# Mutation trials on a nanobody against Enterocin A Immunity

Target, Enterocin A Immunity from Streptococcus suis: MKKANRKEFYSHLSALYQLSPEVISPVLREKLVEFAQKLDHSDNLYMLASQLSVYVNRELLEQAGKAPKELLDLASYIQELQVSHSRYMARLDNL

Starting nanobody, numbered sequentially along the chain: DVQLVESGGGLVQPGGSLRLSCAASGFTGIIFMMGWFRQAPGKEREFIGAIDAGDGSTFYAVSEKGRFTISRDNSKNTLYLQMNSLRPEDTAVYYCAALAVNSRTSSYKIYWGQGTLVTVSS

Computed backbone of the complex, before any changes:
Amino acid sequence: MKKANRKEFYSHLSALYQLSPEVISPVLREKLVEFAQKLDHSDNLYMLASQLSVYVNRELLEQAGKAPKELLDLASYIQELQVSHSRYMARLDNL
Amino acid sequence: DVQLVESGGGLVQPGGSLRLSCAASGFTGIIFMMGWFRQAPGKEREFIGAIDAGDGSTFYAVSEKGRFTISRDNSKNTLYLQMNSLRPEDTAVYYCAALAVNSRTSSYKIYWGQGTLVTVSS
């Protein structure tokens, strides 16, 4: 099960944000900053990943298959967290 | 296998309305998002808008002025684009797209339909 790691989460946001400003949309750039700030104070990193995934998926689709590697890396990281969280929640339902 | 099939395109007069449909089939992994693009002759493909397959929220390109509405039939995996107040500059091939995970590789992929032509002319 992939555990959410605050440092790893930050590294994905930072790597993507450091790209040239025109590589990703202004909307996603603003969300990277917003979620980096939320990451400092959130106890539930899985929920944070789920919320961010909407904007990441929007960007992936808008880029029409030309997404930078850093965006694909962030998307994969989020997916791994969401899969791990869903398996955990399924086990709780059996209690 | 995976298919996206657009329909509903055709010739319409300025000021008219048209509803496009996109039927999705053959997906074995999770669909995250579905959306519409268009490409006018000699221009780059342009994003119109999309709908999140999980929560149903929609979002549109900044350039859209509220004439187009995206919706989805959750029970049929069918995406719609309602276009109102059509103008000659809306003439384009309209494409349906889906962002999904490939179940074999667990990697993100964008699937495209073949497109449906919309012509807005007097």

All structures here were predicted, and the binding outcomes were computed from them rather than measured.

## Trial 1: Phe59Leu

Phe59Leu, in the binder's CDR2, was expected to reduce affinity greatly. Phe59 had rested against target Arg58, and with leucine the nanobody could not be placed reliably on the target. An aromatic ring offers a broad, flat face to an arginine side chain, which the smaller, branched leucine probably could not replace. The starting design remained the baseline.

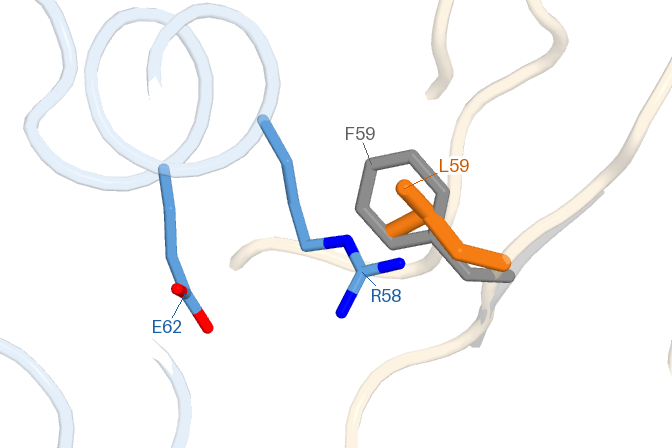
Phe59Leu beside target Arg58 and Glu62, with the old side chain gray, the new one orange and target residues blue. Dashes in these pictures mark polar contacts in a single prediction; the text follows the consensus of the predictions, so the two can differ.

## Trial 2: Tyr108Phe and Ile110Val

The CDR3 pair Tyr108Phe and Ile110Val was favored by the calculation and entered the baseline. Phe108 kept the tyrosine's contacts with target Leu60, Ala75 and Gln79, while Val110 held target Leu61 but no longer reached Ala64. Removing a hydroxyl may have suited the largely nonpolar patch around the ring, although neither mutation was tested alone.

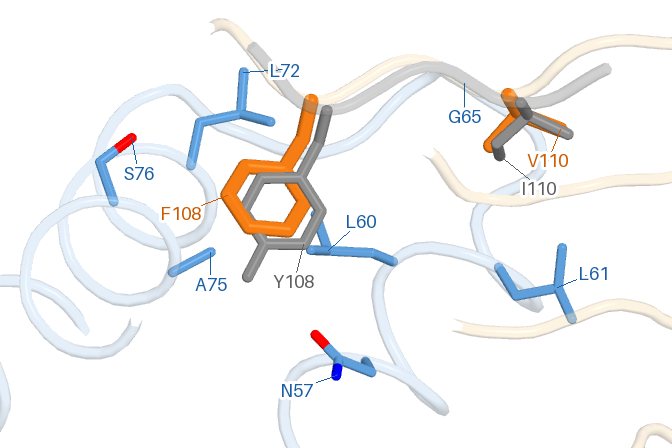
Tyr108Phe and Ile110Val among target residues including Leu60, Leu61 and Ala75.

## Trial 3: Gly35Thr and Ala98Gln

With Gly35Thr in CDR1 and Ala98Gln in CDR3, predicted binding was much weaker, and the pair was dropped. Both original residues had only grazed target Leu61, and the variant gave no dependable model of the complex. Larger polar side chains may have crowded that leucine or disturbed the nanobody's own packing.

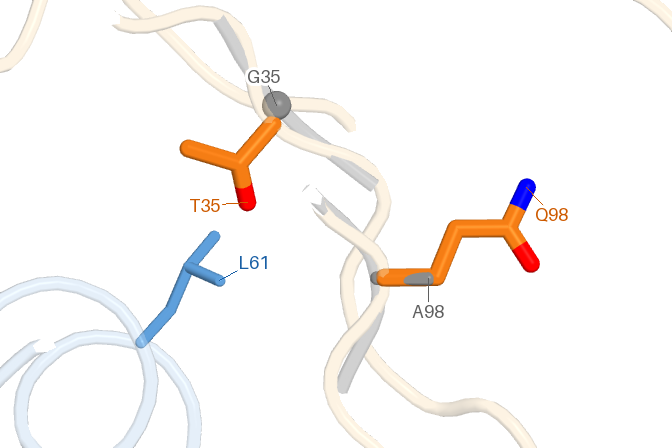
Gly35Thr and Ala98Gln laid onto the earlier design's pose, near target Leu61.

## Trial 4: Gly29Leu and Ala53Val

Gly29Leu in CDR1 and Ala53Val in CDR2 were together expected to enhance affinity, and both were carried forward. Neither position touched the target consistently, before or after. The new contacts appeared in CDR3, where binder Val101 met target Gln79, and binder Ser106 settled against target Ser76 and formed a backbone hydrogen bond with it. An indirect shift in loop shape was plausible, but could not be assigned to either mutation.

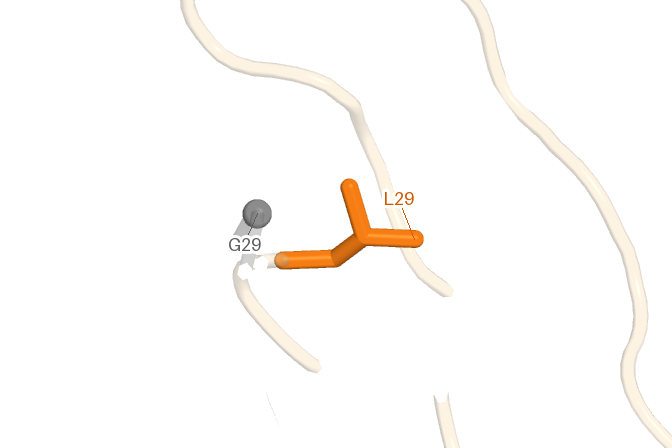
Gly29Leu, with no target residue close enough to be drawn.

## Trial 5: Met33Leu and Leu99Ala

The predicted effect of Met33Leu in CDR1 with Leu99Ala in CDR3 was strongly negative. Met33 had lain against target Asn57 and Arg58, and Leu99 against target Asn57 and Leu60, whereas the variant had no reliable binding position. Alanine removed most of a hydrophobic side chain, and leucine lacked methionine's reach and flexibility, so either could have loosened the fit to this helix. The baseline was unchanged.

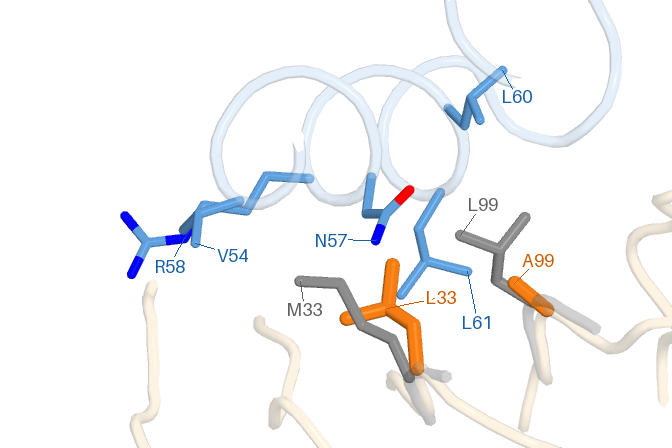
Met33Leu and Leu99Ala superimposed on the earlier design's pose, near target Asn57, Arg58 and Leu60.

## Trial 6: Thr105Arg and Phe108Trp

The calculation disfavored Thr105Arg with Phe108Trp, and neither CDR3 mutation was kept. Position 105 made no lasting contact in either form. Trp108 retained target Leu60, Ala75 and Gln79, reached Leu72 and hydrogen-bonded to Ser76, but binder Ser106 lost its packing against target Ser76 and Gln79. The larger ring may have gained its contacts at the expense of the neighboring loop.

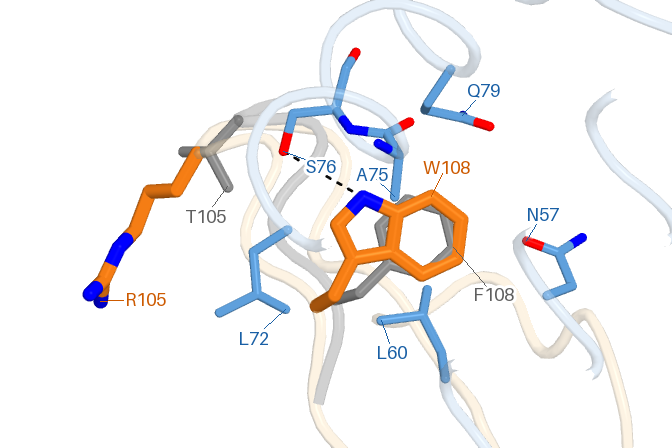
Phe108Trp and Thr105Arg, with target residues including Leu60, Leu72, Ser76 and Gln79.

## Trial 7: Gly35Glu and Ser57Arg

Combining Gly35Glu with Ser57Arg in CDR2 made predicted binding far weaker, so the baseline stood. Binder Gly35 and Ser57 had made only glancing contact with target Leu61 and Arg58, respectively, and no convincing complex emerged afterward. Glutamate would have put a charge beside the leucine, and arginine a like charge beside Arg58. Both trials that enlarged Gly35 fared badly, suggesting limited room, though each included another mutation.

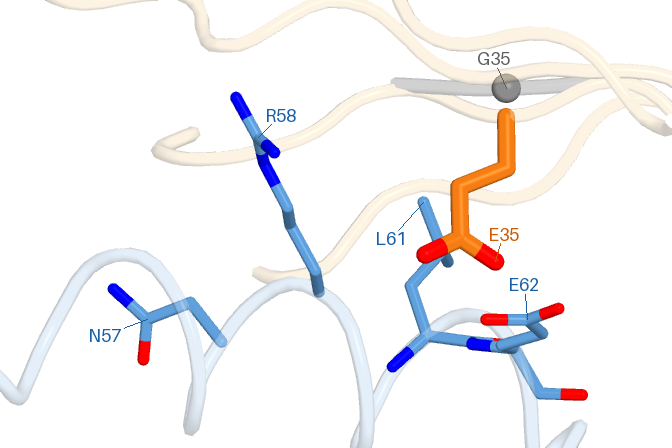
Gly35Glu laid onto the earlier design's pose, with target Asn57, Arg58, Leu61 and Glu62.

## Trial 8: Ser103Ala

Ser103Ala left predicted binding essentially unchanged and was not adopted. Neither serine nor alanine at this CDR3 position engaged the target steadily, so the hydroxyl appeared to contribute little to the interface.

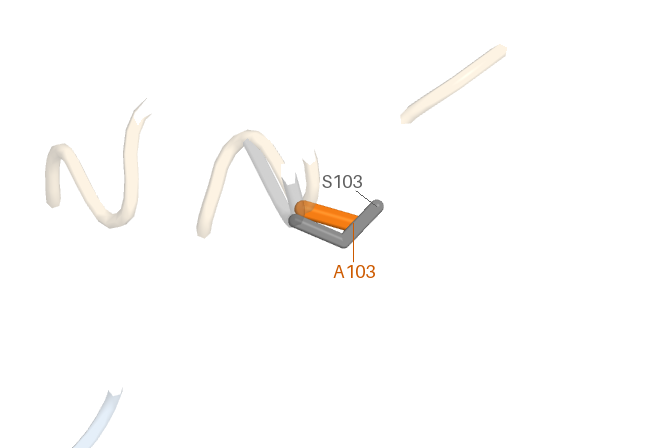
Ser103Ala, with no target residue near enough to be shown.

## Trial 9: Phe32Lys

For Phe32Lys in CDR1, the predicted effect was positive, and the mutation joined the baseline. The phenylalanine had leaned on target Gln79, whereas the lysine formed a hydrogen bond to it. A glutamine amide can accept a hydrogen bond from lysine's amino group, so a long, flexible donor probably matched this polar spot better than a nonpolar ring.

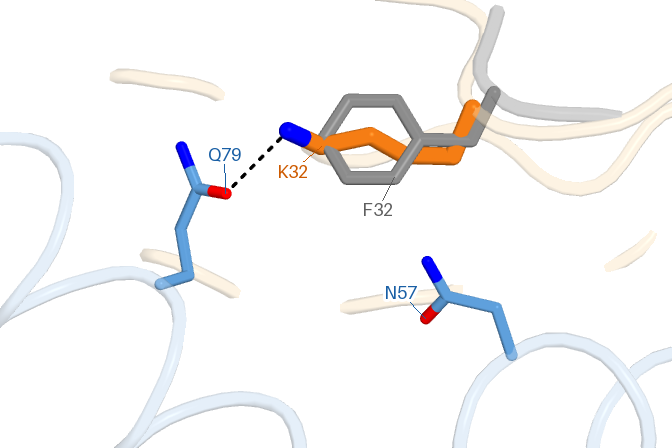
Phe32Lys beside target Asn57 and Gln79.

## Trial 10: Ala97Asp

Ala97Asp, at the base of CDR3, was expected to reduce affinity and was set aside. Alanine had only brushed target Leu61, and aspartate pressed against it. Meanwhile, binder Phe37 and Val110 both lost that leucine, and Phe37 picked up target Glu62. A carboxylate had thus replaced hydrophobic partners around a nonpolar side chain, probably paying a cost for shedding water.

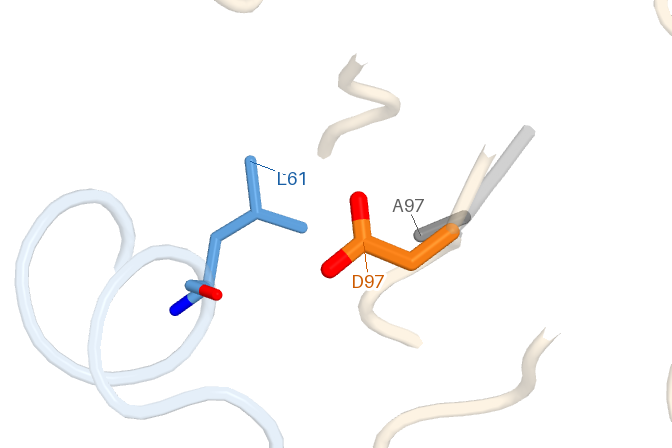
Ala97Asp next to target Leu61.

## Trial 11: Asp52Met and Leu99Phe

Asp52Met in CDR2, paired with Leu99Phe, was heavily disfavored by the calculation and went no further. Asp52 had scarcely reached target Val54, while Leu99 had sat against target Asn57 and Leu60. The variant's placement was too uncertain to give new contacts. Together with trial 5, this suggested that position 99 needed a side chain of about leucine's size, although the accompanying mutations could also have been responsible.

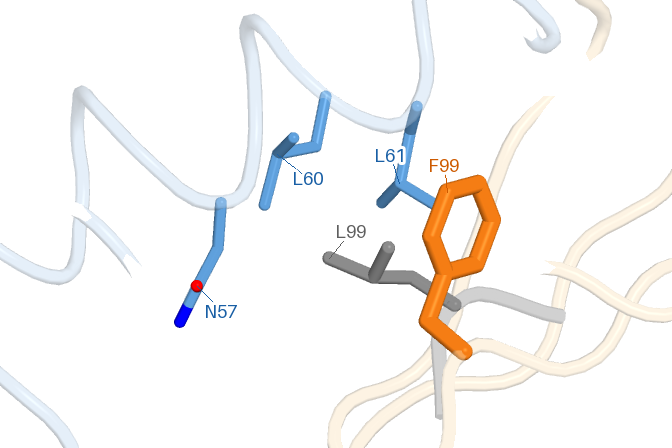
Leu99Phe near target Asn57, Leu60 and Leu61.

## Trial 12: Ser107Asn and Val110Ile

The predicted effect of Ser107Asn with Val110Ile was neutral, and the baseline kept serine and valine. Position 107 skimmed target Ser76 either way. Ile110 preserved the contact with target Leu61 and exchanged Gly65 for Ala64. Both branched hydrophobic residues seemed adequate here, which hinted, without isolating it, that Tyr108Phe had mattered more in trial 2.

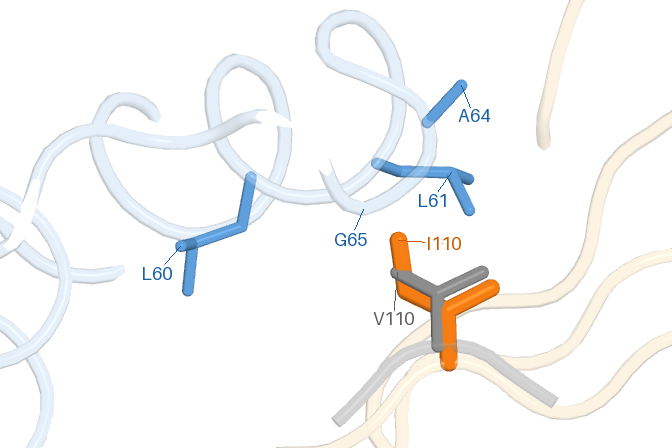
Val110Ile with target Leu60, Leu61, Ala64 and Gly65.

## Trial 13: Phe108Lys

Phe108Lys was expected to reduce affinity sharply, and phenylalanine stayed. Lys108 still touched target Leu60 and Gln79 and added a hydrogen bond to Asn57, but lost Ala75. Elsewhere, binder Lys32 lost its hydrogen bond to target Gln79, and binder Ser106 lost both its backbone hydrogen bond and its packing with target Ser76. The ring probably filled a nonpolar patch and steadied nearby interactions in a way that a charged chain could not.

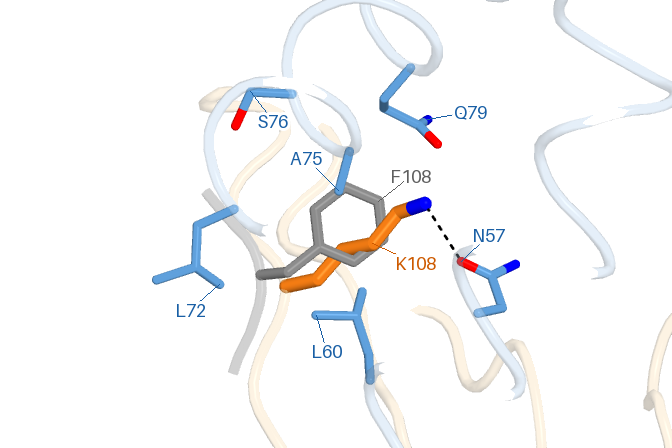
Phe108Lys among target residues including Asn57, Leu60, Ala75 and Gln79.

## Trial 14: Phe108Met

With Phe108Met, predicted binding was weaker, and the baseline was retained. Methionine kept target Leu60 and gained Asn57, but gave up Ala75 and Gln79. The penalty was smaller than for lysine, consistent with a preference for nonpolar character. Hydrophobicity alone seemed insufficient, however, as the flexible chain did not span the patch the way the ring had.

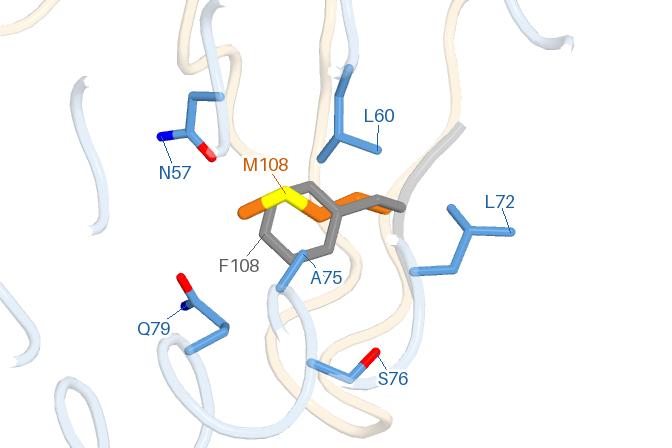
Phe108Met with nearby target residues including Asn57, Leu60, Ala75 and Gln79.

## Trial 15: Ser107Tyr and Val110Ala

Ser107Tyr and Val110Ala had a negative predicted effect and were discarded. Despite its size, Tyr107 touched target Ser76 as marginally as serine had. Val110 had contacted target Leu61 and Gly65, whereas Ala110 made no persistent contact. Lost hydrophobic packing was the more visible explanation, though a cost from the tyrosine could not be excluded.

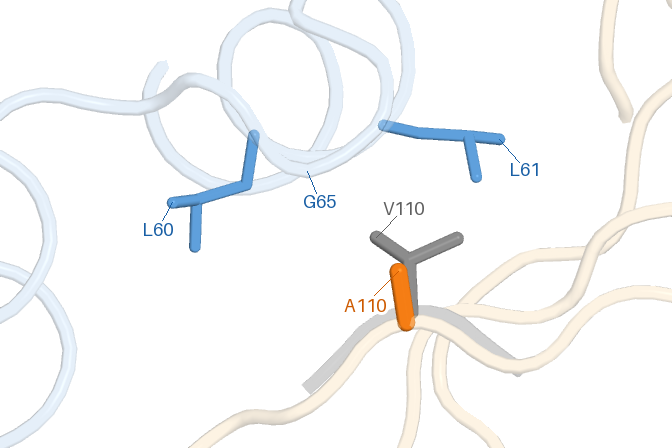
Val110Ala near target Leu60, Leu61 and Gly65.

## Trial 16: Ser106Asn

After Ser106Asn, predicted affinity was about the same, so serine remained. Asparagine kept the backbone hydrogen bond to target Ser76 and the contacts with Gln79 and Glu80, losing only the packing against Ser76. A bond made through the backbone can survive a change of side chain, which may explain the tolerance.

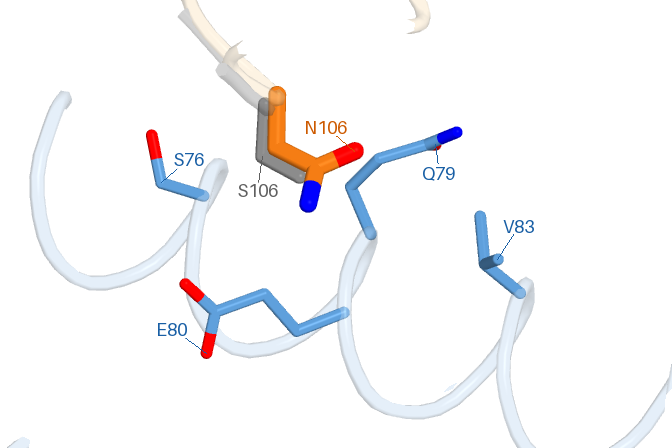
Ser106Asn beside target Ser76, Gln79, Glu80 and Val83.

## Trial 17: Leu29Gly and Ser106Gly

Leu29Gly with Ser106Gly was disfavored by the calculation and left out of the baseline. Position 29 still had no stable contact. Gly106 preserved the backbone hydrogen bond to target Ser76 but lost the packing against Ser76, Gln79 and Glu80. That loss, or greater loop flexibility from either glycine, could have accounted for the result, so the value of Leu29 itself stayed unresolved.

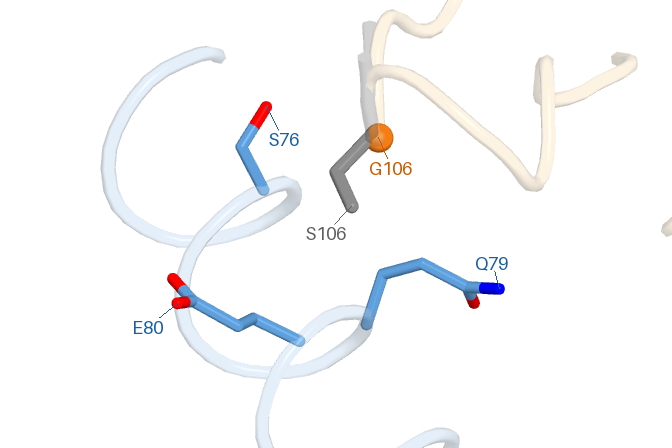
Ser106Gly with target Ser76, Gln79 and Glu80.

## Trial 18: Ser106Tyr and Phe108Val

Ser106Tyr combined with Phe108Val gave weaker predicted binding and was not carried forward. Tyr106 kept all of serine's interactions and extended to target Val83. Val108 held target Leu60 and Ala75 but fell short of Gln79, and binder Val110 lost target Gly65. The result fit the earlier signs that position 108 benefited from a phenyl ring, although the two mutations were not separated.

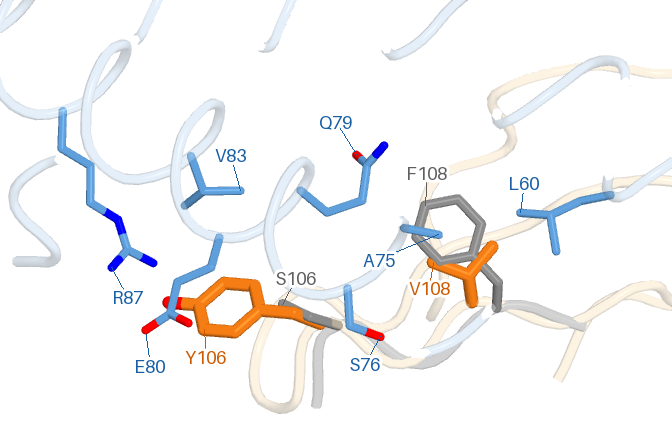
Ser106Tyr and Phe108Val among target residues including Leu60, Ala75, Gln79 and Val83.

## The final design and the target's preferences

The best design overall was the baseline set in trial 9, which carried Gly29Leu, Phe32Lys, Ala53Val, Tyr108Phe and Ile110Val. Its predicted binding was much stronger than that of the starting nanobody, and its interface was modelled with confidence.

Final sequence: DVQLVESGGGLVQPGGSLRLSCAASGFTLIIKMMGWFRQAPGKEREFIGAIDVGDGSTFYAVSEKGRFTISRDNSKNTLYLQMNSLRPEDTAVYYCAALAVNSRTSSFKVYWGQGTLVTVSS

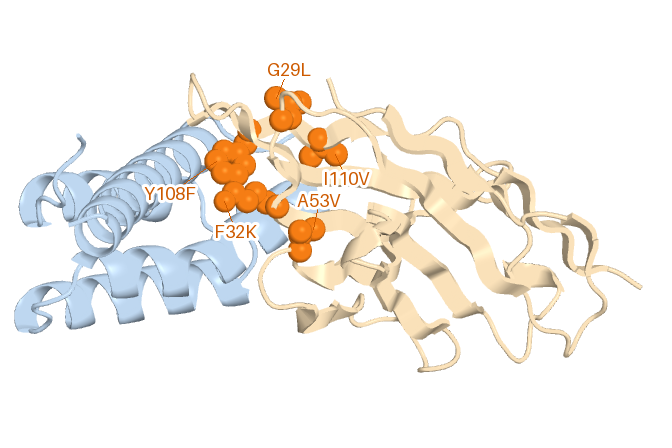
The whole final complex, with the target pale blue, the binder pale orange and the side chains that differ from the start as orange spheres.

The predictions favored a binder that covered target Leu60 and Leu61 with well-fitted hydrophobic side chains. Binder Phe108 bridged target Leu60, Ala75 and Gln79, binder Leu99 lay against target Asn57 and Leu60, and either valine or isoleucine at binder position 110 covered target Leu61. Beside target Arg58, the favored designs kept binder Met33 and an aromatic ring at position 59. Framework residues Phe37, Phe47 and Trp112 completed the surface over target Leu61, Glu62 and Ala64, but were never varied.

Around the target's polar Ser76, Gln79 and Glu80, the predictions favored a hydrogen-bond donor such as lysine at binder position 32 and accepted serine or asparagine at 106, with binder Val101 also touching target Gln79. Binder Leu29 and Val53 were favored as a pair, apparently acting indirectly.

The calculations argued most directly against charge at binder positions 97 and 108 and against removing the rings at 59 and 108. With less certainty, because the mutations came in pairs, they also disfavored enlarging Gly35, resizing Leu99, placing tryptophan at 108, and trimming position 106 to glycine or 110 to alanine.